The nanobody covers a largely helical patch of bacterial elongation factor Ts, where exposed hydrophobic side chains lie among lysines, arginines and glutamates. The structures are computed rather than measured, and so is every verdict on whether a change strengthens, weakens or maintains binding.

Target: MARTDEFKTLVNNIAMQIAAMSPRYVRREDIPESVIAHEREVFRAQALEEGKPEAVVDRIVEGRIEKFYQEACLLEQAFIRDEERTVDDIIKDAITRTGENMLVRRFARFQLGESLEA

Starting nanobody: EVQLVESGGGVVQPGGSLRLSCAASGSISSFNIMAWYRQAPGKQRELVALILSDGGTHSADSVKGRFTISRVNAKDTVYLQMNSLRPEDTALYYCYMELISSGVITDYWGQGTLVTVSS

Predicted structure:
């Protein structure tokens, strides 16, 4: 039975990802609205200072926010051992093969919480 | 470091067409904005068209309906198809790409390719 070995591999990969890439959140919905509002304000001010046309500034800012999510959120990070896939892709693949969706998601949250605490 | 090399400029009669190409030395899938700007002698540089990472596009009113921006990620290349060219489109055309990494915005510019529209 390979389900336990696959879970252990996933656990190790997530721990390595968190140690190497320092995500602050598991998923984008976990980010406080005040944090997103601040990032949006900063990106908008920067775009205007750069002389970007006002007609497209908001669309540019949404693209900048998307990149912020991809760096700050574990699930959206490029996986360090296969940068063509996200950590979410790795987790979904493991869930499909093991059938243990809740355990895998709970582990990812727990691992990130330990990384952020002393 | 990413380098951008434009090509496809030249001399064309009014009503003609040209296709500009911008080849990037790295993957363009990482960029937030890919765009074409132009600068006519004695004028300010102006946006011509842009394409966002999600595929959404925008064109300046002066070229809307005549110019189309596109990209081919597998070739790391961005294109500007210019149709129904007018003498006022004469300018040096620049490829531009914006990268965002770790909150830092980096702008990349090509050296430009000249488009001249004259009879």
């Amino acid at each position: 039975m390979a389900r336990t070995d696959e879970f252990k591999t996933l656990v190790n990969n997530i721990a390595m990802q968190i140690a190497a890439m320092s995500p602050r959140y598991v998923r984008r919905e976990d980010i406080p609205e005040s944090v997103i509002a601040h990032e949006r304000e900063v990106f908008r001010a920067q775009a205007l200072e750069e002389g970007k046309p006002e007609a497209v500034v908001d669309r540019i800012v949404e693209g900048r926010i998307e990149k912020f999510y991809q760096e700050a959120c574990l699930l959206e990070q490029a996986f360090i051992r296969d940068e063509e896939r996200t950590v979410d892709d790795i987790i979904k693949d493991a869930i499909t093969r093991t059938g243990e969706n809740m355990l895998v998601r709970r582990f990812a949250r727990f691992q990130l919480g330990e990384s952020l605490e002393a | 470091e990413v380098q951008l090399v434009e090509s496809g400029g030249g001399v064309v009669q009014p009503g003609g067409s040209l296709r500009l190409s911008c080849a990037a030395s790295g993957s363009i899938s990482s960029f937030n904005i890919m765009a074409w700007y132009r600068q006519a002698p004695g004028k300010q540089r102006e946006l011509v068209a842009l394409i966002l990472s999600d595929g959404g596009t925008h064109s300046a009113d002066s070229v809307k309906g005549r110019f189309t921006i596109s990209r081919v990620n597998a070739k790391d290349t961005v294109y500007l198809q210019m149709n129904s060219l007018r003498p006022e489109d004469t300018a040096l055309y620049y490829c531009y790409m914006e990268l965002i990494s770790s909150g830092v915005i980096t702008d990349y510019w090509g050296q430009g390719t000249l488009v001249t529209v004259s009879s």

Numbering runs sequentially along each chain, not by an antibody scheme. Edited residues belong to the nanobody, and the residues they touch belong to the target. Each mutant is compared with the parent, the best design so far.

What does L50F do in CDR2, where Leu50 rests against the target's Val56?

Prediction: Binding is impaired, and the mutant has no reliable pose. The ring may be too bulky for this spot.

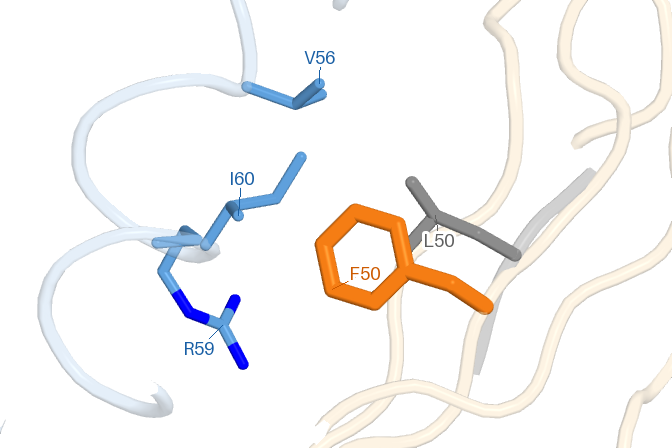
L50F near target Val56, Arg59 and Ile60, with the old side chain gray, the new one orange and target residues blue. Each close-up shows one of several predicted models, with close polar atoms joined by dashes; the discussion ignores those that don't recur across predictions.

How do N32Q, L50G and Y96E fare together? Asn32 in CDR1 touches Gly63, Leu50 touches Val56, and Tyr96 in CDR3 hydrogen-bonds to Lys52.

Prediction: The mutant is far inferior by the score and cannot be placed with confidence. Stripping away the leucine and tyrosine side chains could cost packing, but no edit can be singled out.

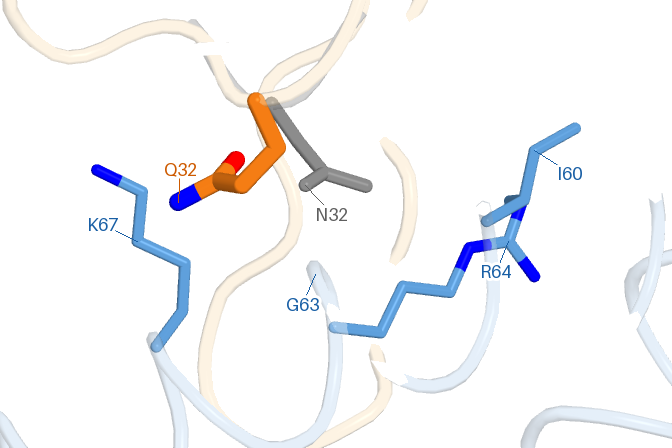
N32Q overlaid on the parent's pose, near target Ile60, Gly63, Arg64 and Lys67.

What about N32D, which puts a negative charge on the residue touching Gly63?

Prediction: Binding is essentially preserved. Asp32 forms a salt bridge with Lys67, while the nanobody's Ile100 loses touch with that lysine and its Ile105 with Arg64. Gains and losses may cancel.

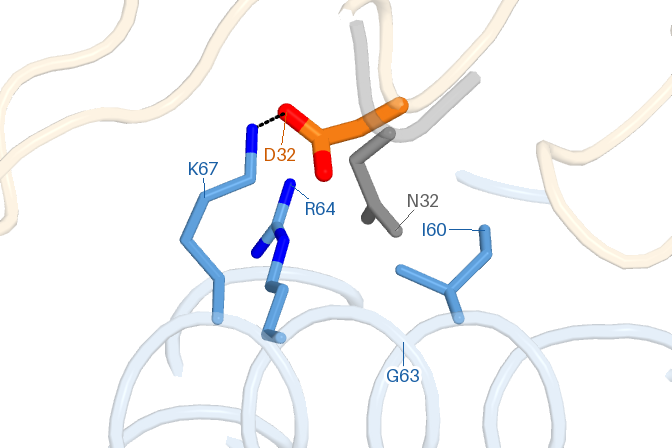
N32D beside target Ile60, Gly63, Arg64 and Lys67.

What if N32D comes with S102R and I105E in CDR3? Asn32 touches Gly63, Ser102 hydrogen-bonds through its backbone to Glu71, and Ile105 lies against Gln46 and Arg64.

Prediction: The mutant is level with the parent by the score. Asp32 again pairs with Lys67, and Arg102 keeps the backbone bond while reaching the backbone of Met21. Glu105 sits near the like-charged Glu50, possibly offsetting these additions.

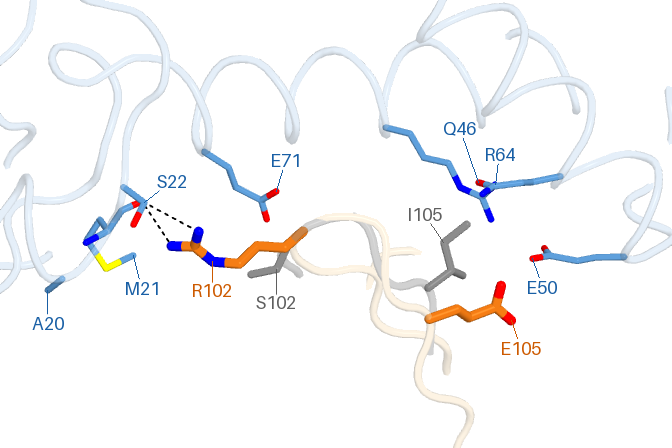
S102R and I105E among target Met21, Gln46, Glu50, Arg64 and Glu71.

How do S29D, S102Q and D107S compare? Ser29 only grazes Lys67, Ser102 has its backbone bond to Glu71, and Asp107 makes no lasting contact.

Prediction: Binding stays about the same. So do the contacts at these positions, which suggests that their side chains contribute little.

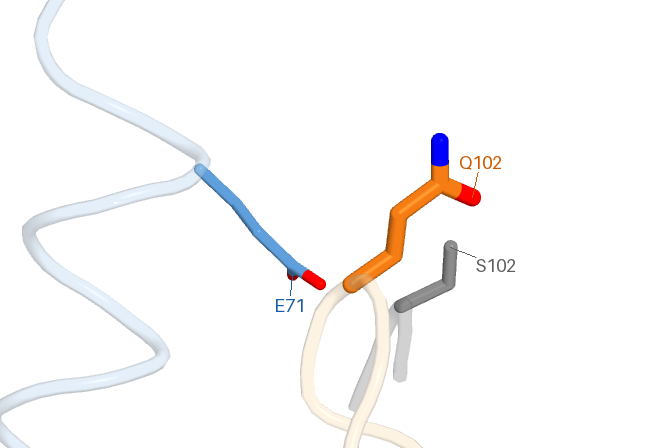
S102Q beside target Glu71.

What does I100F do in CDR3, where Ile100 leans on Arg64 and Lys67?

Prediction: The mutant is expected to be a stronger binder and becomes the parent. Phe100 keeps those neighbors and also reaches the target's Phe43. Aromatic packing, supported by the hydrocarbon stretches of the arginine and lysine, probably outweighs the loss of CDR1 contacts with Gly63 and Lys67.

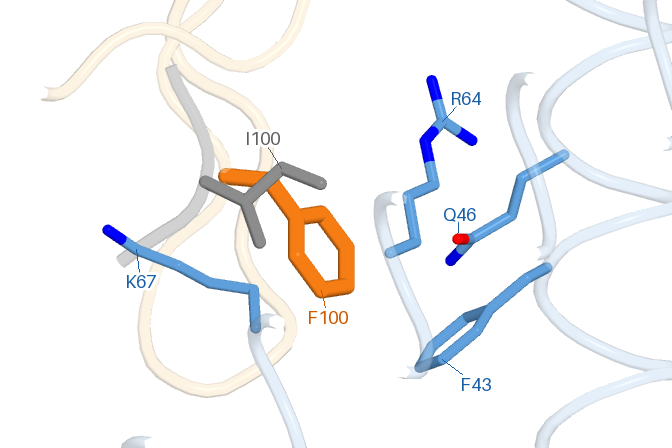
I100F among target Phe43, Gln46, Arg64 and Lys67.

What comes of combining D54P, F100L and S101P? Asp54 in CDR2 forms a salt bridge with Arg59, Phe100 meets Phe43, Arg64 and Lys67, and Ser101 hydrogen-bonds to Glu71.

Prediction: A large loss is predicted, with no dependable pose. A charge, a ring and a hydroxyl disappear together, and the prolines may distort the loops, so the cause is unresolved.

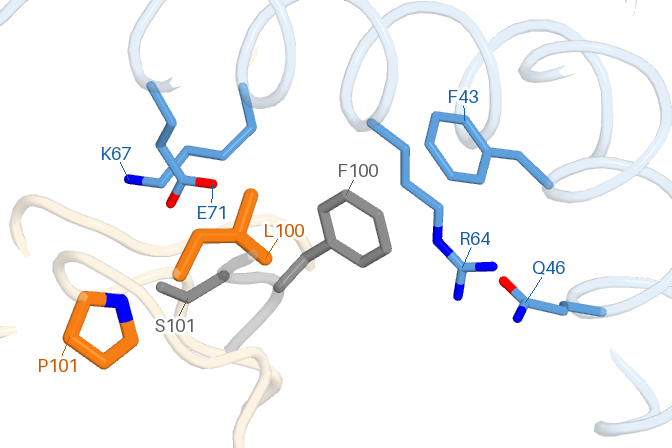
F100L and S101P overlaid on the parent's pose, near target Phe43, Arg64, Lys67 and Glu71.

How does F100D fare, placing an acid where the ring meets Phe43, Arg64 and Lys67?

Prediction: Predicted binding is much weaker. Asp100 merely brushes Lys67, and the nanobody's Ser101 loses its bond to Glu71. Despite the positive charges nearby, this site seems to need hydrophobic bulk.

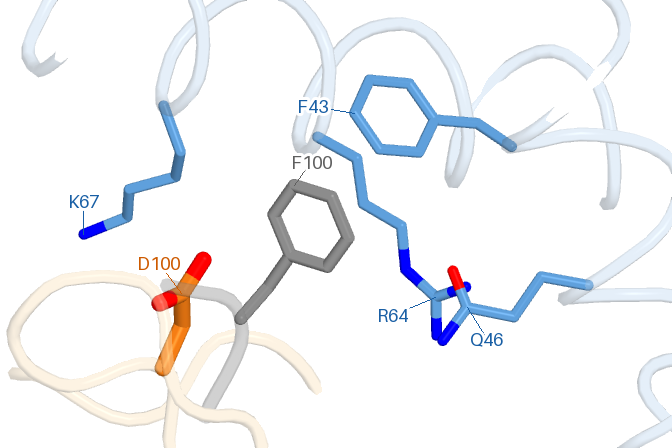
F100D among target Phe43, Gln46, Arg64 and Lys67.

What happens with E98N in CDR3? Glu98 forms salt bridges with Lys52 and Arg64, but also lies close to the like-charged Glu50.

Prediction: The mutant is expected to be a far weaker binder. It adopts a different pose, with Asn98 just grazing Ile18. The salt bridges probably anchor the original arrangement.

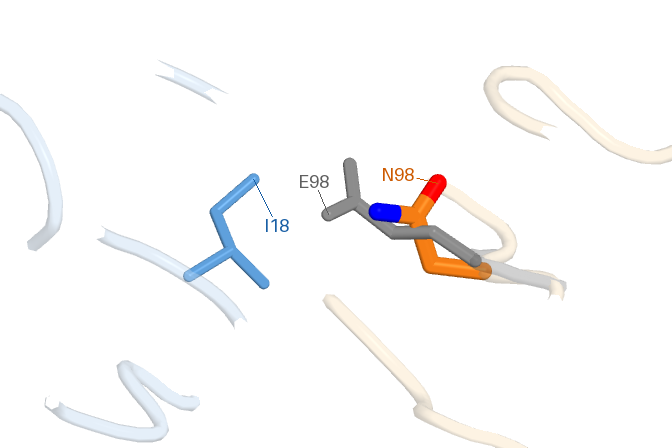
E98N near target Ile18, with the old binder overlaid on the new pose.

What do H58I, S102D and G103T do together? His58 in CDR2 touches Val56, Ser102 has its backbone bond to Glu71, and Gly103 skims Gln46.

Prediction: The combination is inferior by the score. Ile58 still touches Val56, and Thr103 reaches Phe43. Asp102 keeps the backbone bond but brings a negative charge close to Glu71. Repulsion is a plausible cause, though untested on its own.

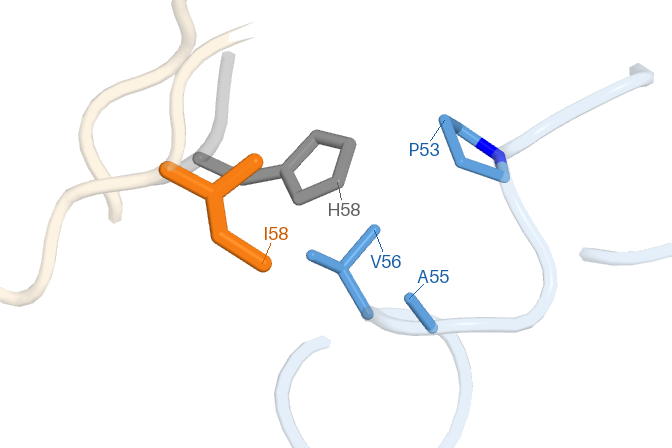
H58I beside target Pro53, Ala55 and Val56.

What about L52Y in CDR2, where Leu52 lies against Arg59?

Prediction: The edit is predicted to improve binding and joins I100F in the parent. Tyr52 spreads across Val56, Arg59 and Ile60, and its broad ring likely covers this helix face more fully. The nanobody's Asn32 also regains Gly63, and its framework Leu47 reaches Val56.

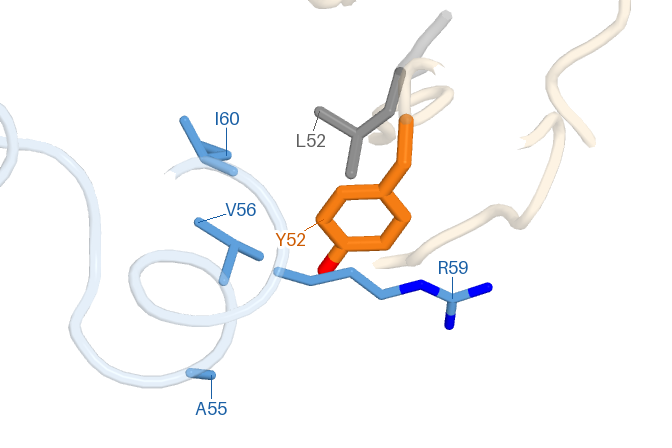
L52Y beside target Ala55, Val56, Arg59 and Ile60.

How does E98D fare, shortening the acid that bridges Lys52 and Arg64?

Prediction: Predicted binding is weaker. Asp98 holds Arg64 but loses Lys52, and it remains near Glu50. The nanobody's Phe100 also slips off Arg64. Aspartate appears too short to span the basic residues.

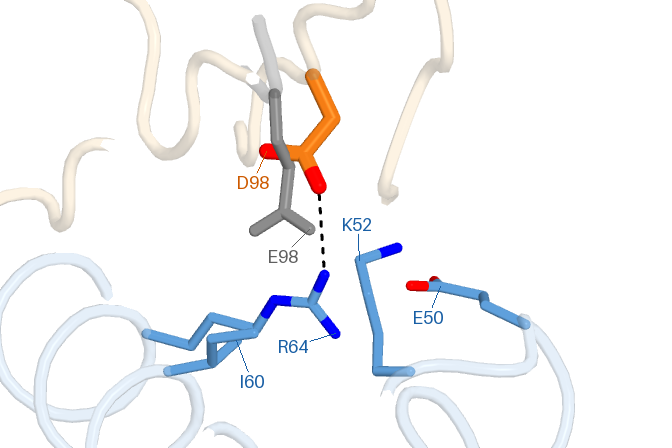
E98D among target Glu50, Lys52, Ile60 and Arg64.

What does S102G do to the residue whose backbone bonds to Glu71?

Prediction: No real change is predicted. Gly102 makes the same bond, which needs no side chain.

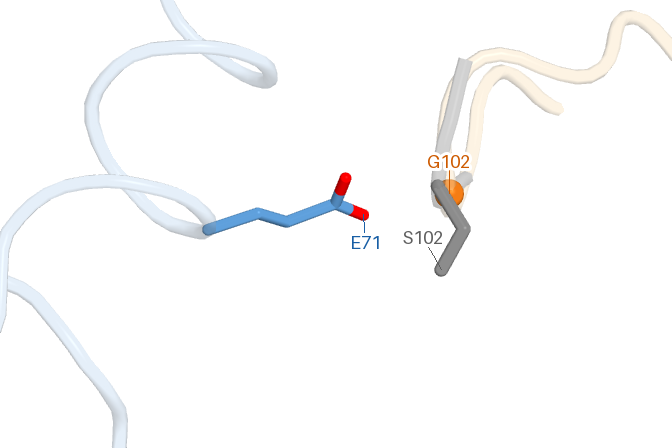
S102G beside target Glu71.

What about D107H, at a CDR3 position with no persistent target contact?

Prediction: The mutant and parent are comparable by the score. His107 reaches Glu50, while the nanobody's Phe100 loses contact with Arg64, perhaps an even trade.

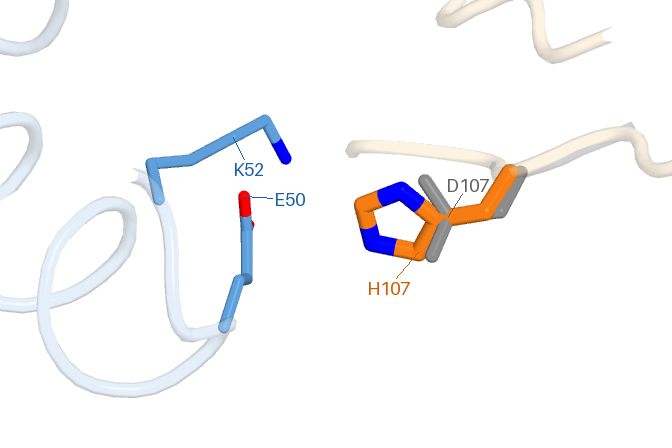
D107H near target Glu50 and Lys52.

How does S102N fare, putting an amide on the serine that bonds to Glu71?

Prediction: Binding is again about unchanged. Asn102 retains the backbone bond, and its side chain apparently adds little.

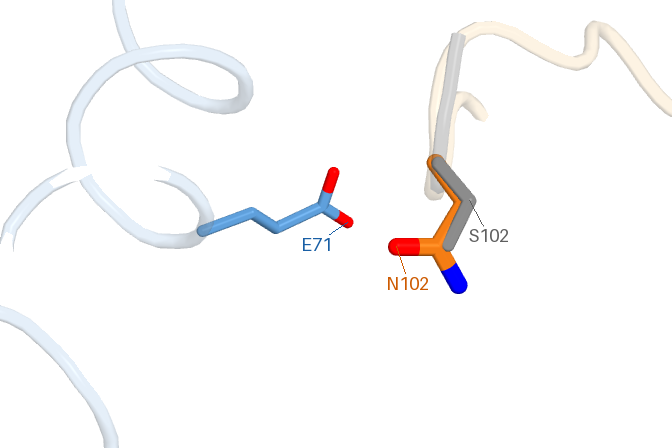
S102N beside target Glu71.

What happens with E98Q, which keeps the length but drops the charge of the residue bridging Lys52 and Arg64?

Prediction: Binding is severely impaired, and no trustworthy pose emerges. Taken with the asparagine and aspartate mutants, this suggests that charge is essential here and that reach adds to it.

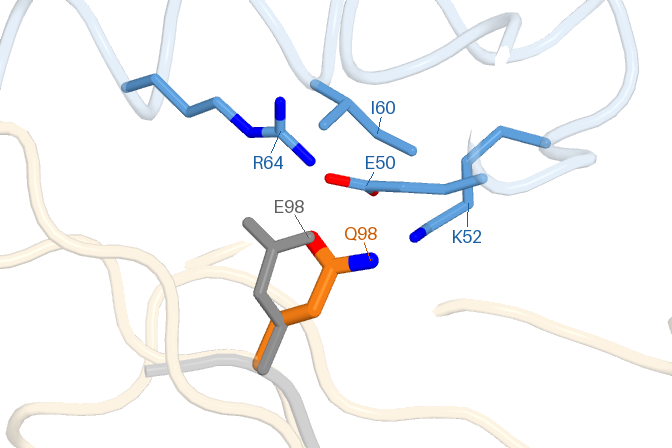
E98Q overlaid on the parent's pose, near target Glu50, Lys52, Ile60 and Arg64.

What comes of H58Y, S102G and I105V together? His58 touches Val56, Ser102 bonds through its backbone to Glu71, and Ile105 lies against Gln46 and Arg64.

Prediction: The mutant is superior by the score, and all three edits are kept. Tyr58 covers Ala55 as well as Val56, Gly102 retains the backbone bond, and Val105 now touches Glu50. Since S102G alone is neutral, the gain probably involves the other edits, whose shares cannot be separated.

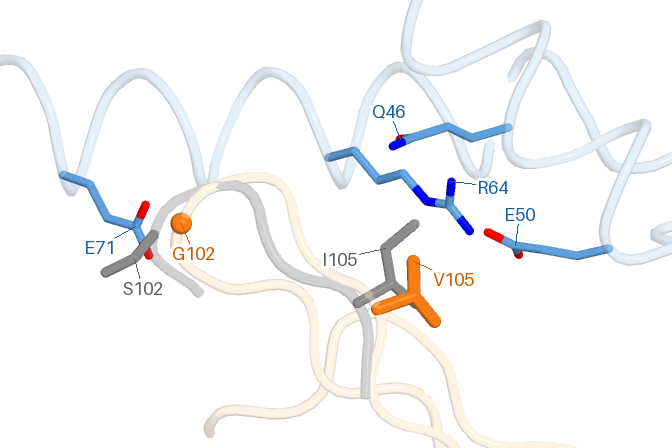
I105V and S102G among target Gln46, Glu50, Arg64 and Glu71.

The best design overall carries L52Y, H58Y, I100F, S102G and I105V. It is expected to be a far stronger binder than the starting nanobody, although its modelled interface is only moderately certain.

Final nanobody: EVQLVESGGGVVQPGGSLRLSCAASGSISSFNIMAWYRQAPGKQRELVALIYSDGGTYSADSVKGRFTISRVNAKDTVYLQMNSLRPEDTALYYCYMELFSGGVVTDYWGQGTLVTVSS

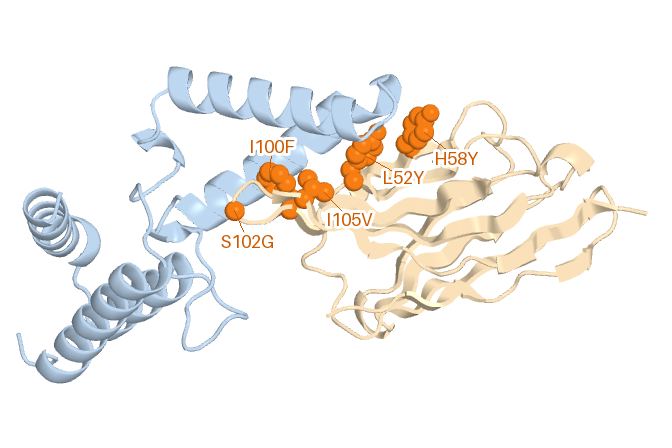
The final complex, with the target pale blue, the nanobody pale orange and side chains that differ from the start as orange spheres.

The predictions favor a charged anchor flanked by aromatic packing. Nanobody position 98 needs glutamate to span the target's Lys52 and Arg64. Phenylalanine at 100 suits the patch formed by Phe43, Arg64 and Lys67, and tyrosine at 52 suits the helix face of Val56, Arg59 and Ile60. Tyrosine at 58 fits over Ala55 and Val56, though its own benefit is unproven. Around this core, the nanobody's Asp54, Tyr96 and Ser101 make polar contacts with the target's Arg59, Lys52 and Glu71, respectively. Position 102 binds through its backbone and accepts varied side chains.

The predictions disfavor a neutral or shortened residue at 98, an acid at 100 and phenylalanine in place of Leu50. With less certainty, they also argue against prolines at 54 and 101 and a negative charge beside the target's Glu71.